A protein surface built largely from methionine, leucine, proline and phenylalanine offers a binder few charges to pair with. Greasy side chains must be matched by shape, while much of the hydrogen bonding has to come from exposed backbone. That is the problem this site on a cyclophilin-like fold protein from Bacillota poses for a nanobody. The structures and outcomes described here are model predictions, plausible but untested by experiment.

Target: MLPMTLNMQELNGNEKYHYFDSPLPTNPSRPSGIHTGDLMLYGNNCLVLFYEDFATSYSYTPIGRLDNPAGLERVLGAGDVRVTFSDGTGGT

Starting nanobody: EVQLVESGGGLVQAGGSLRLSCAASGSVSSIFVMGWYRQAPGKQRVVVASIYIFGTTTYSNSVKGRFTISRDNAKNTVYLQMNSLKPEDTAVYYCWLFGLFGGEYWGQGTQVTVSS

Modelled complex:
């Protein structure tokens, strides 16, 4: 599987997100907490990469987690960003 | 271009098992999620099971505990193990794939018929 690159938009200083044009399968649950490096699906078409630790009342479908999330906020920077996901680093 | 080839459908008695396979071929890049939908006569096509690129699975409530989805990344192939089949599982089963940049792709469907 080749690397995948998404344009992701900034939200709330907590997360970057990307909306797909099609609904995807979901299994939402409320996480006990959000952690830096979590990759989740909000609703049925919004992929979210979190770069802060915080509590949430929202439900997500967990997709994966980055292996080494330290410094993620700095690497991602402010504003919109292109994020490349490697098949060799596969989330969690 | 991506092609999906399903196999493994057929006729089976209630309580029996079938294993569906779906191989993706062609320019298969950026596969994000693969899975199975089914459509019973007179009904809408609905999701049965899916598996995301990093291993997260989803199941409809009607198949949880009976069906298991798995994937062989080296072959770009997804499998649906269907155990404890019921007549209500009778449907055309469609392989489905969502690529981040290529959109979604559908197989032609394979009939599964469960007799009582």
């Amino acid at each position: 599987m080749l690397p995948m690159t998404l344009n992701m938009q900034e939200l709330n200083g907590n997360e970057k997100y990307h909306y797909f044009d099609s609904p995807l399968p979901t299994n939402p649950s409320r996480p006990s907490g959000i952690h830096t490096g979590d990759l989740m699906l909000y609703g049925n078409n919004c992929l979210v990469l979190f770069y802060e630790d915080f509590a949430t009342s929202y439900s997500y479908t967990p997709i994966g987690r980055l292996d080494n999330p330290a410094g993620l906020e700095r690497v991602l920077g402010a504003g919109d960003v292109r994020v490349t996901f490697s098949d060799g680093t596969g989330g969690t | 271009e991506v092609q999906l080839v399903e196999s493994g459908g057929g006729l089976v008695q209630a309580g029996g098992s079938l294993r569906l396979s779906c191989a993706a071929s062609g320019s298969v890049s950026s596969i994000f999620v693969m899975g199975w939908y089914r459509q019973a006569p007179g009904k809408q096509r609905v999701v049965v099971a899916s598996i995301y690129i990093f291993g997260t699975t989803t199941y409809s409530n009607s198949v949880k505990g009976r069906f298991t989805i798995s994937r062989d990344n080296a072959k770009n192939t997804v499998y649906l193990q269907m155990n404890s089949l019921k007549p209500e599982d009778t449907a055309v089963y469609y392989c489905w794939l969502f690529g981040l940049f290529g959109g979604e792709y559908w197989g032609q469907g394979t009939q599964v018929t469960v007799s009582s």

Numbering is sequential along each chain, without an antibody scheme. Mutations are always in the nanobody, and each candidate is compared with the parent sequence, the best design up to that point.

## Candidate 1: F98I, F101M

In CDR3, Phe98 rests on the target's Phe20, Ser22 and Leu24, and Phe101 on its Thr5. Swapping these rings for aliphatic chains is disfavored by the calculation. No reliable binding pose emerges. A flat ring may cover this patch better, though neither mutation is tested alone.

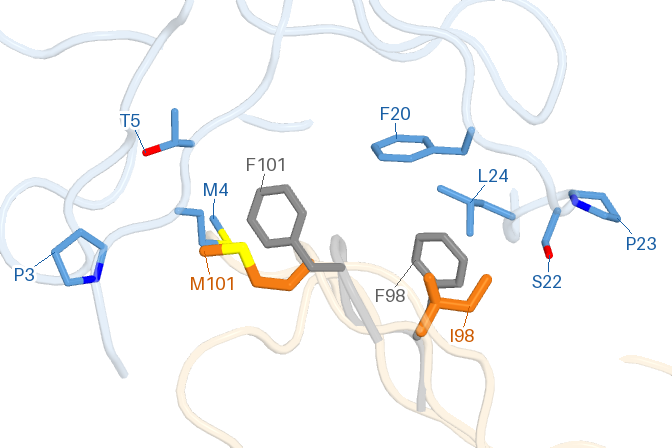
F98I and F101M overlaid on the parent pose near target Thr5, Phe20 and Leu24, with old side chains gray, new ones orange and target residues blue. Here and below, any dashes link polar atoms that lie close in one sampled model; the discussion ignores those that don't recur across predictions.

## Candidate 2: F32L, T58I, L100V

Phe32 in CDR1 touches the target's Phe20, Leu24, Leu47 and Ile63. Thr58 in CDR2 lies along target Pro25 to Asn27, and Leu100 in CDR3 meets target Met4, Leu6 and Phe20.

This candidate is predicted to bind more tightly and becomes the parent sequence. Leu32 now contacts target Met4 and Phe20, while Ile58 and Val100 keep their predecessors' partners. The binder's Val33 also reaches target Pro25, and its Phe54 reaches Phe85. Smaller side chains at 32 and 100 may let the loops settle differently, but the credit is shared among all three mutations.

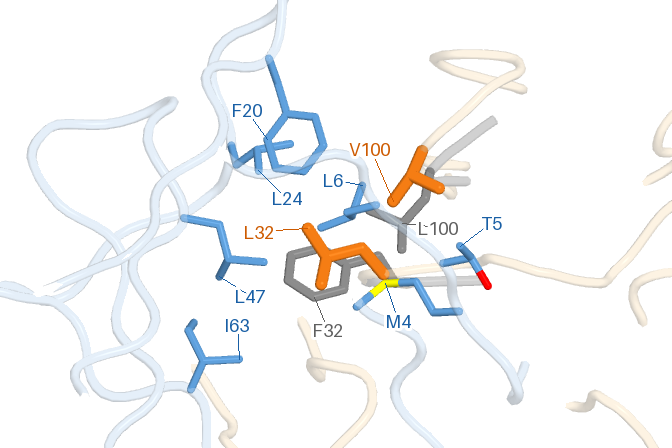
F32L and L100V beside target Met4, Leu6, Phe20 and Leu24.

## Candidate 3: I31V, L32F, Y52R

Ile31 touches the target's Met1, and Leu32 its Met4 and Phe20. Tyr52 in CDR2 sits against target Pro25 and Ile63 and hydrogen-bonds to the Pro25 backbone. By the model, the variant is far less likely to bind, and it has no dependable pose. Placing charged arginine among nonpolar neighbors is a plausible cause.

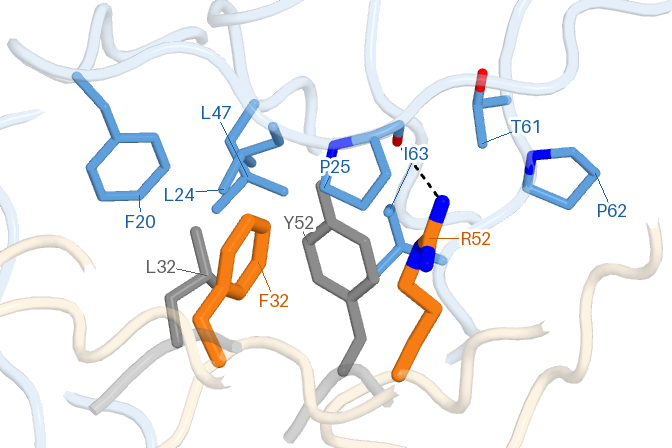
L32F and Y52R near target Phe20, Pro25 and Ile63.

## Candidate 4: Y52D

Here only Tyr52 changes, with its contacts to target Pro25 and Ile63. Aspartate is predicted to be strongly deleterious, and the model cannot place the binder with confidence. A short carboxylate probably can neither cover Ile63 nor donate a hydrogen bond to a backbone carbonyl.

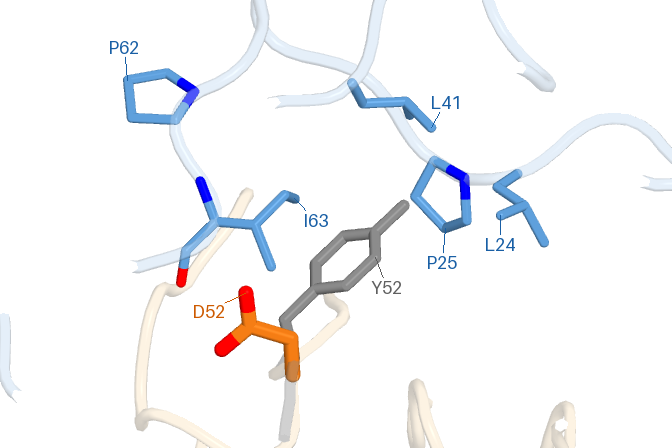
Y52D overlaid on the parent pose near target Leu24, Pro25 and Ile63.

## Candidate 5: S30E, I31F, Y52F

Ser30 touches target Met4 and shares a backbone hydrogen bond with Met1. Ile31 also meets that methionine, and Tyr52 bonds to target Pro25.

The calculation strongly disfavors this set. Glu30 only grazes the target, Phe31 stays on target Met1, and Phe52 keeps Ile63 but loses Pro25. The missing hydroxyl may matter, although the CDR1 mutations could contribute too.

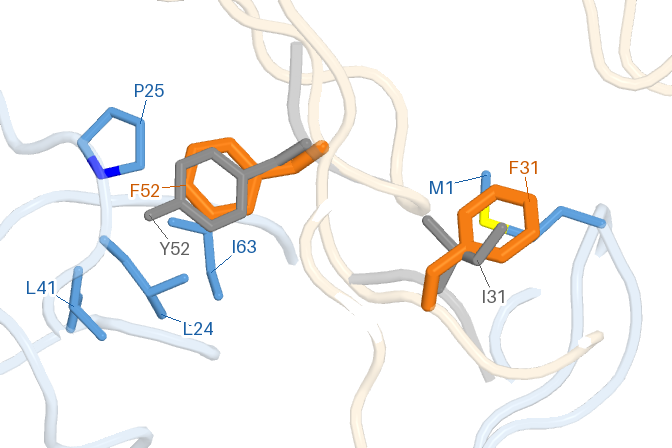
Y52F and I31F beside target Met1, Pro25 and Ile63.

## Candidate 6: I31N

Ile31, which leans on the target's Met1, becomes a polar residue of similar size. Binding is predicted to be weaker. Asn31 still touches the methionine, so the contacts alone give no explanation, but an amide is probably a poorer partner for that greasy chain.

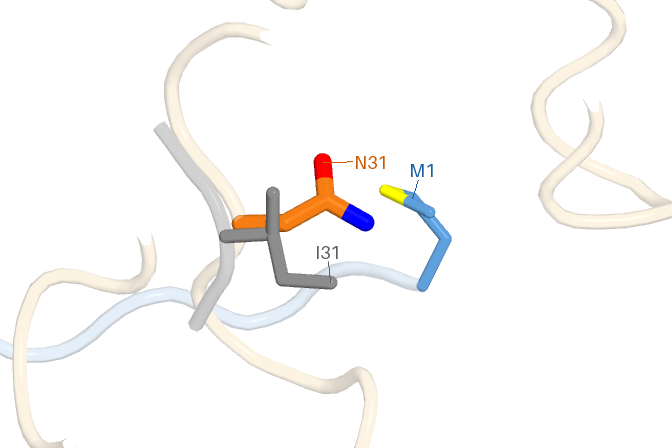
I31N beside target Met1.

## Candidate 7: I31V, S50D, F101Y

Ile31 contacts target Met1, Ser50 contacts Pro25, and Phe101 now just brushes Thr5. Together the mutations are predicted to be neutral, so the parent stays. Val31 has no stable contact, Asp50 remains against target Pro25, and Tyr101 hydrogen-bonds to the Thr5 backbone. Gains and losses may cancel, or each may be small.

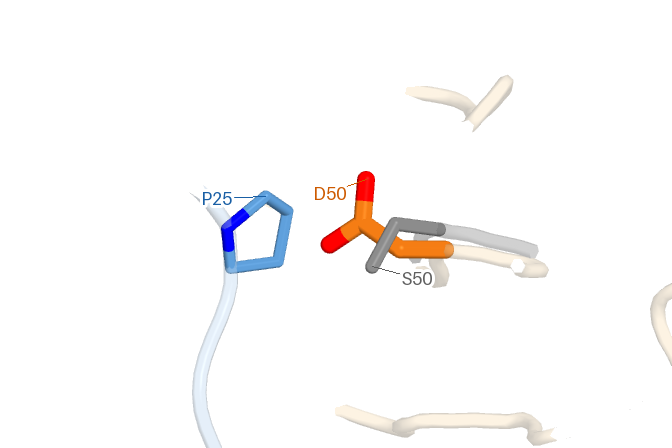
S50D beside target Pro25.

## Candidate 8: W96M, V100F, F101Y

In CDR3, Trp96 lies against target Pro25, Val100 meets Met4, Leu6 and Phe20, and Phe101 skims Thr5. The model rates this candidate less likely to bind. Met96 keeps target Pro25 and Tyr101 again bonds to Thr5, but Phe100 loses Phe20, and the binder's Leu32 shifts off target Met4. A ring at 100 may be too bulky, though losing tryptophan could also cost something.

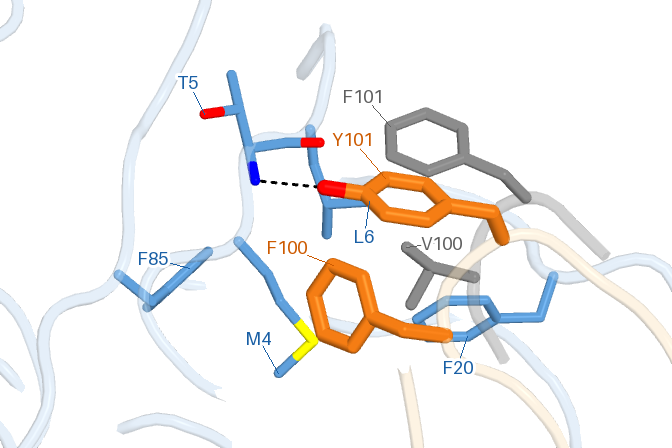
V100F and F101Y near target Met4, Thr5, Leu6 and Phe20.

## Candidate 9: S30G, M34R

Ser30 bonds through its backbone to target Met1 and touches Met4, while Met34 contacts target Met1. The pair is favored by the calculation and is carried forward. Gly30 makes a backbone hydrogen bond with target Pro3, and Arg34 has no persistent target contact. Glycine's flexibility may help CDR1 align with the target's N-terminal backbone, but an indirect effect of arginine remains possible.

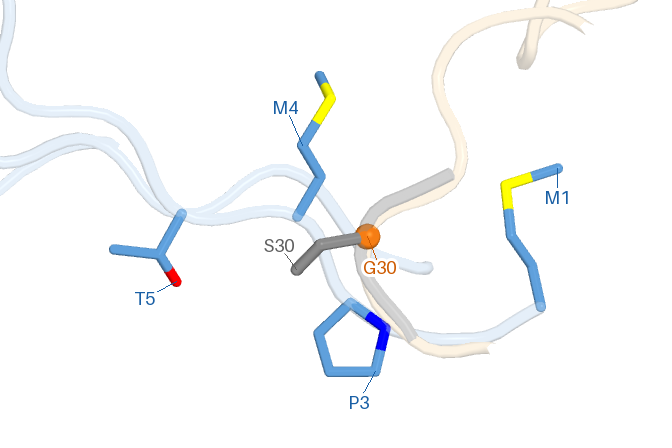
S30G beside target Met1, Pro3 and Met4.

## Candidate 10: Y52N, I58T, F98R

Tyr52 bridges target Pro25 and Ile63, Ile58 touches Thr26 and Asn27, and Phe98 covers Phe20, Ser22 and Leu24. Predicted binding is much weaker, with no settled pose. Replacing both rings with polar groups probably removes too much nonpolar contact.

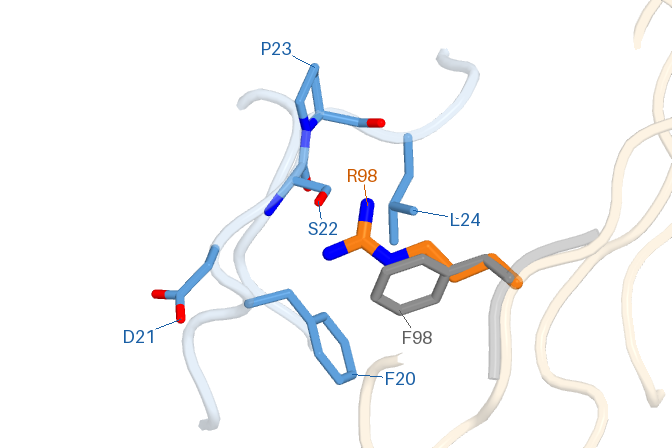
F98R overlaid on the parent pose near target Phe20, Ser22 and Leu24.

## Candidate 11: I53V

Ile53 in CDR2, a single methylene larger than valine, touches the target's Met1 and Met4. The mutation is predicted to be beneficial, giving a new parent sequence. Val53 keeps target Met1 and trades Met4 for Leu2. The shorter branch may fit the target's N-terminus more comfortably.

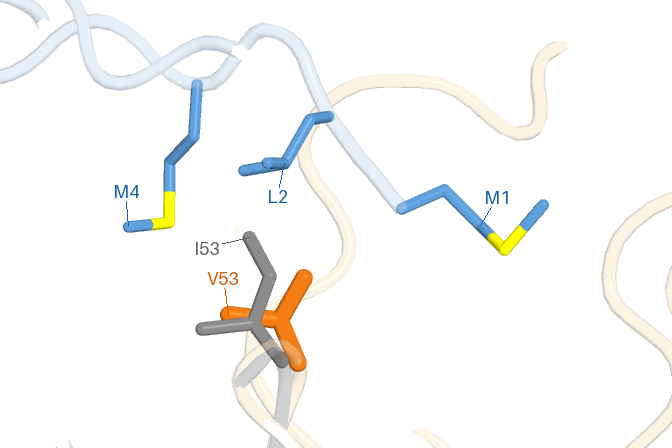
I53V beside target Met1, Leu2 and Met4.

## Candidate 12: S29T, Y52L, F54Y

Ser29 lightly brushes the target's first residues, Tyr52 spans its Pro25 and Ile63, and Phe54 nestles against its Leu2, Leu39 and Phe85. This combination is much less likely to bind, by the model, which finds no convincing pose. Leucine cannot supply tyrosine's hydrogen bond, and a hydroxyl at 54 may sit badly in a greasy patch.

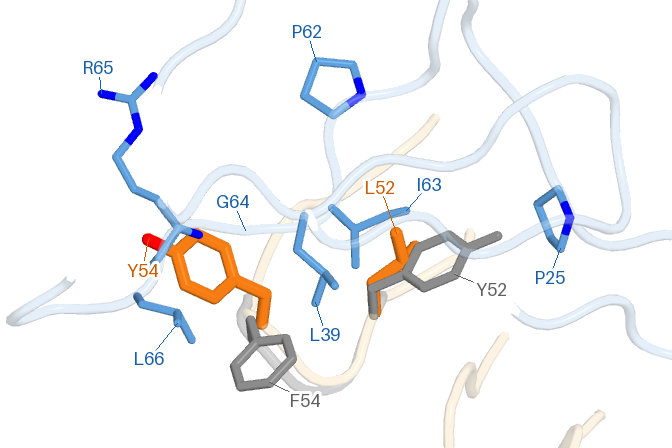
F54Y and Y52L overlaid on the parent pose near target Pro25, Leu39 and Ile63.

## Candidate 13: G30R

In the current parent, the Gly30 backbone hydrogen-bonds with target Met1 and Pro3. Arginine is disfavored by the calculation. It bonds to the target's Pro3 backbone, but the links from the binder's 30 and 31 backbone to Met1 disappear. A long side chain may push the loop out of register.

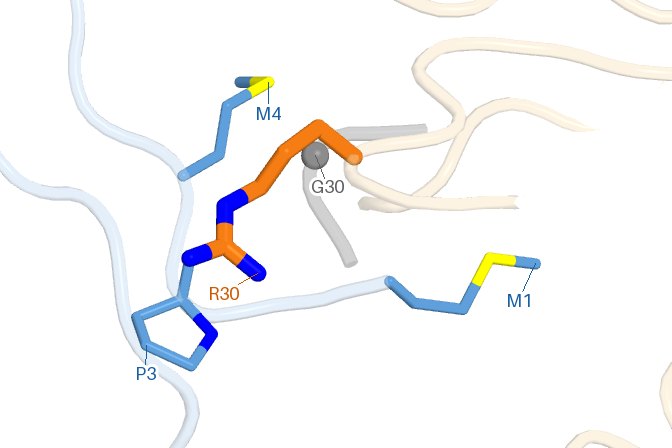
G30R beside target Met1, Pro3 and Met4.

## Candidate 14: I31L

Ile31 meets target Met1 through both its side chain and a backbone hydrogen bond. With leucine, the nanobody is predicted to bind more weakly. Leu31 still touches the methionine, yet the backbone bonds at binder positions 30 and 31 are lost. Branching next to the backbone, shared by isoleucine and valine but not leucine or asparagine, may help shape this loop.

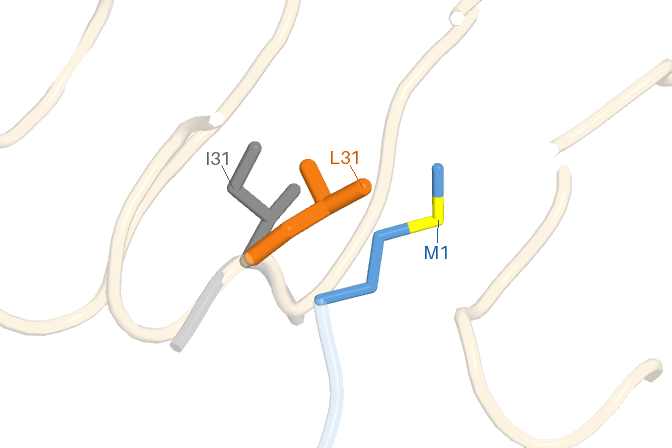
I31L beside target Met1.

## Candidate 15: V33S, T56V

Val33 touches target Pro25, while Thr56 lies against Ile63 and hydrogen-bonds to its backbone. The calculation has no real preference, and the parent is retained. Ser33 drifts out of contact, and Val56 stays on target Ile63 without the bond. Neither lost interaction seems essential, although new contact between the binder's Trp96 and target Leu24 may compensate.

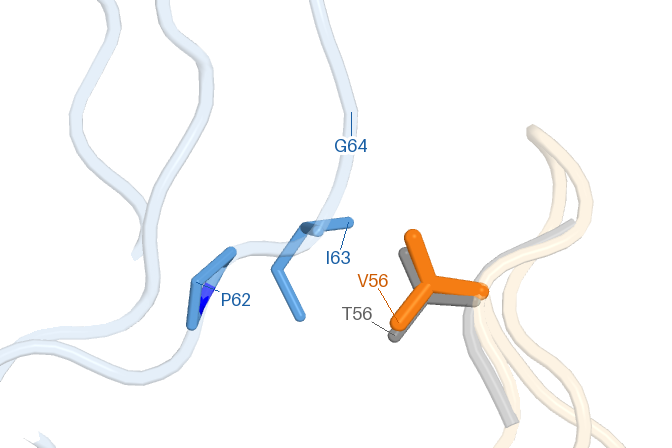
T56V beside target Pro62, Ile63 and Gly64.

## Candidate 16: L32M, F98D, F101Y

Leu32 contacts target Met4 and Phe20, Phe98 spreads over Phe20, Ser22 and Leu24, and Phe101 grazes Thr5. These mutations are predicted to be strongly deleterious. Met32 extends to target Leu47, Tyr101 bonds to Thr5, and Asp98 bonds to Ser22 while abandoning Phe20. The new hydrogen bonds probably cannot repay swapping a ring for a charge beside nonpolar residues.

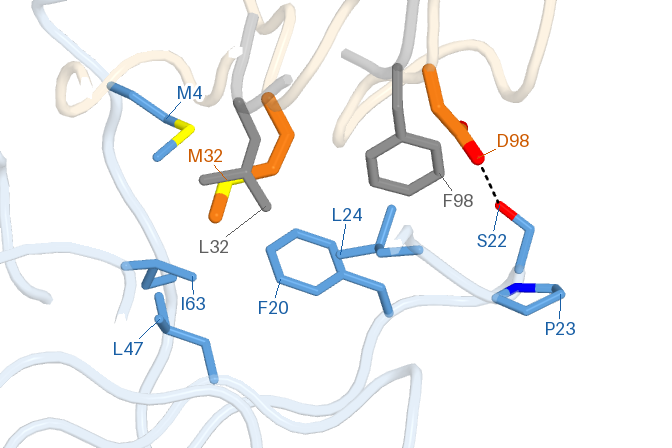
L32M and F98D near target Met4, Phe20, Ser22 and Leu24.

## What this target wants

The best design is candidate 11, carrying S30G, F32L, M34R, I53V, T58I and L100V. The calculation favors it strongly over the start, with moderate confidence in the interface.

Final nanobody: EVQLVESGGGLVQAGGSLRLSCAASGSVSGILVRGWYRQAPGKQRVVVASIYVFGTTIYSNSVKGRFTISRDNAKNTVYLQMNSLKPEDTAVYYCWLFGVFGGEYWGQGTQVTVSS

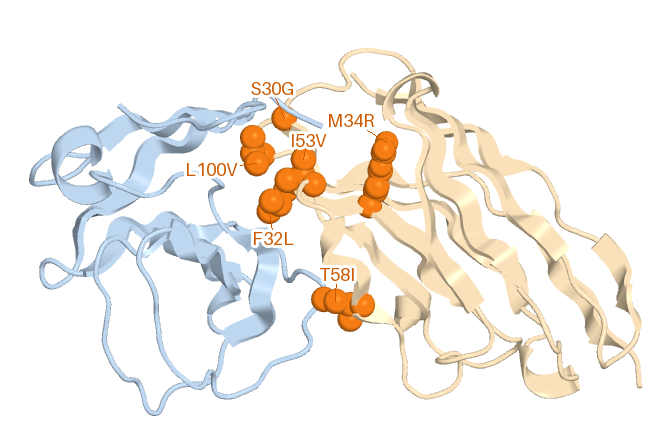
The final complex, with the target pale blue, the binder pale orange and side chains that differ from the start as orange spheres.

The predictions favor keeping Tyr52, whose ring covers target Ile63 while it hydrogen-bonds to the Pro25 backbone. Every candidate replacing it is strongly disfavored. They also support Phe98 over target Phe20 and Leu24, although it is only ever changed alongside other residues.

Around the target's N-terminus, the model prefers compact residues: Gly30 and Ile31 for backbone pairing, and Val53 against Met1 and Leu2. Leu32 and Val100 on target Met4 and Phe20 belong to a favored combination, and Phe54 covers target Leu39 and Phe85. Binder positions 33, 50, 56 and 101 appear more forgiving.

The predictions argue against charge at 52 or 98, long side chains at 30, and trading nonpolar contact at the heart of the site for an extra hydrogen bond.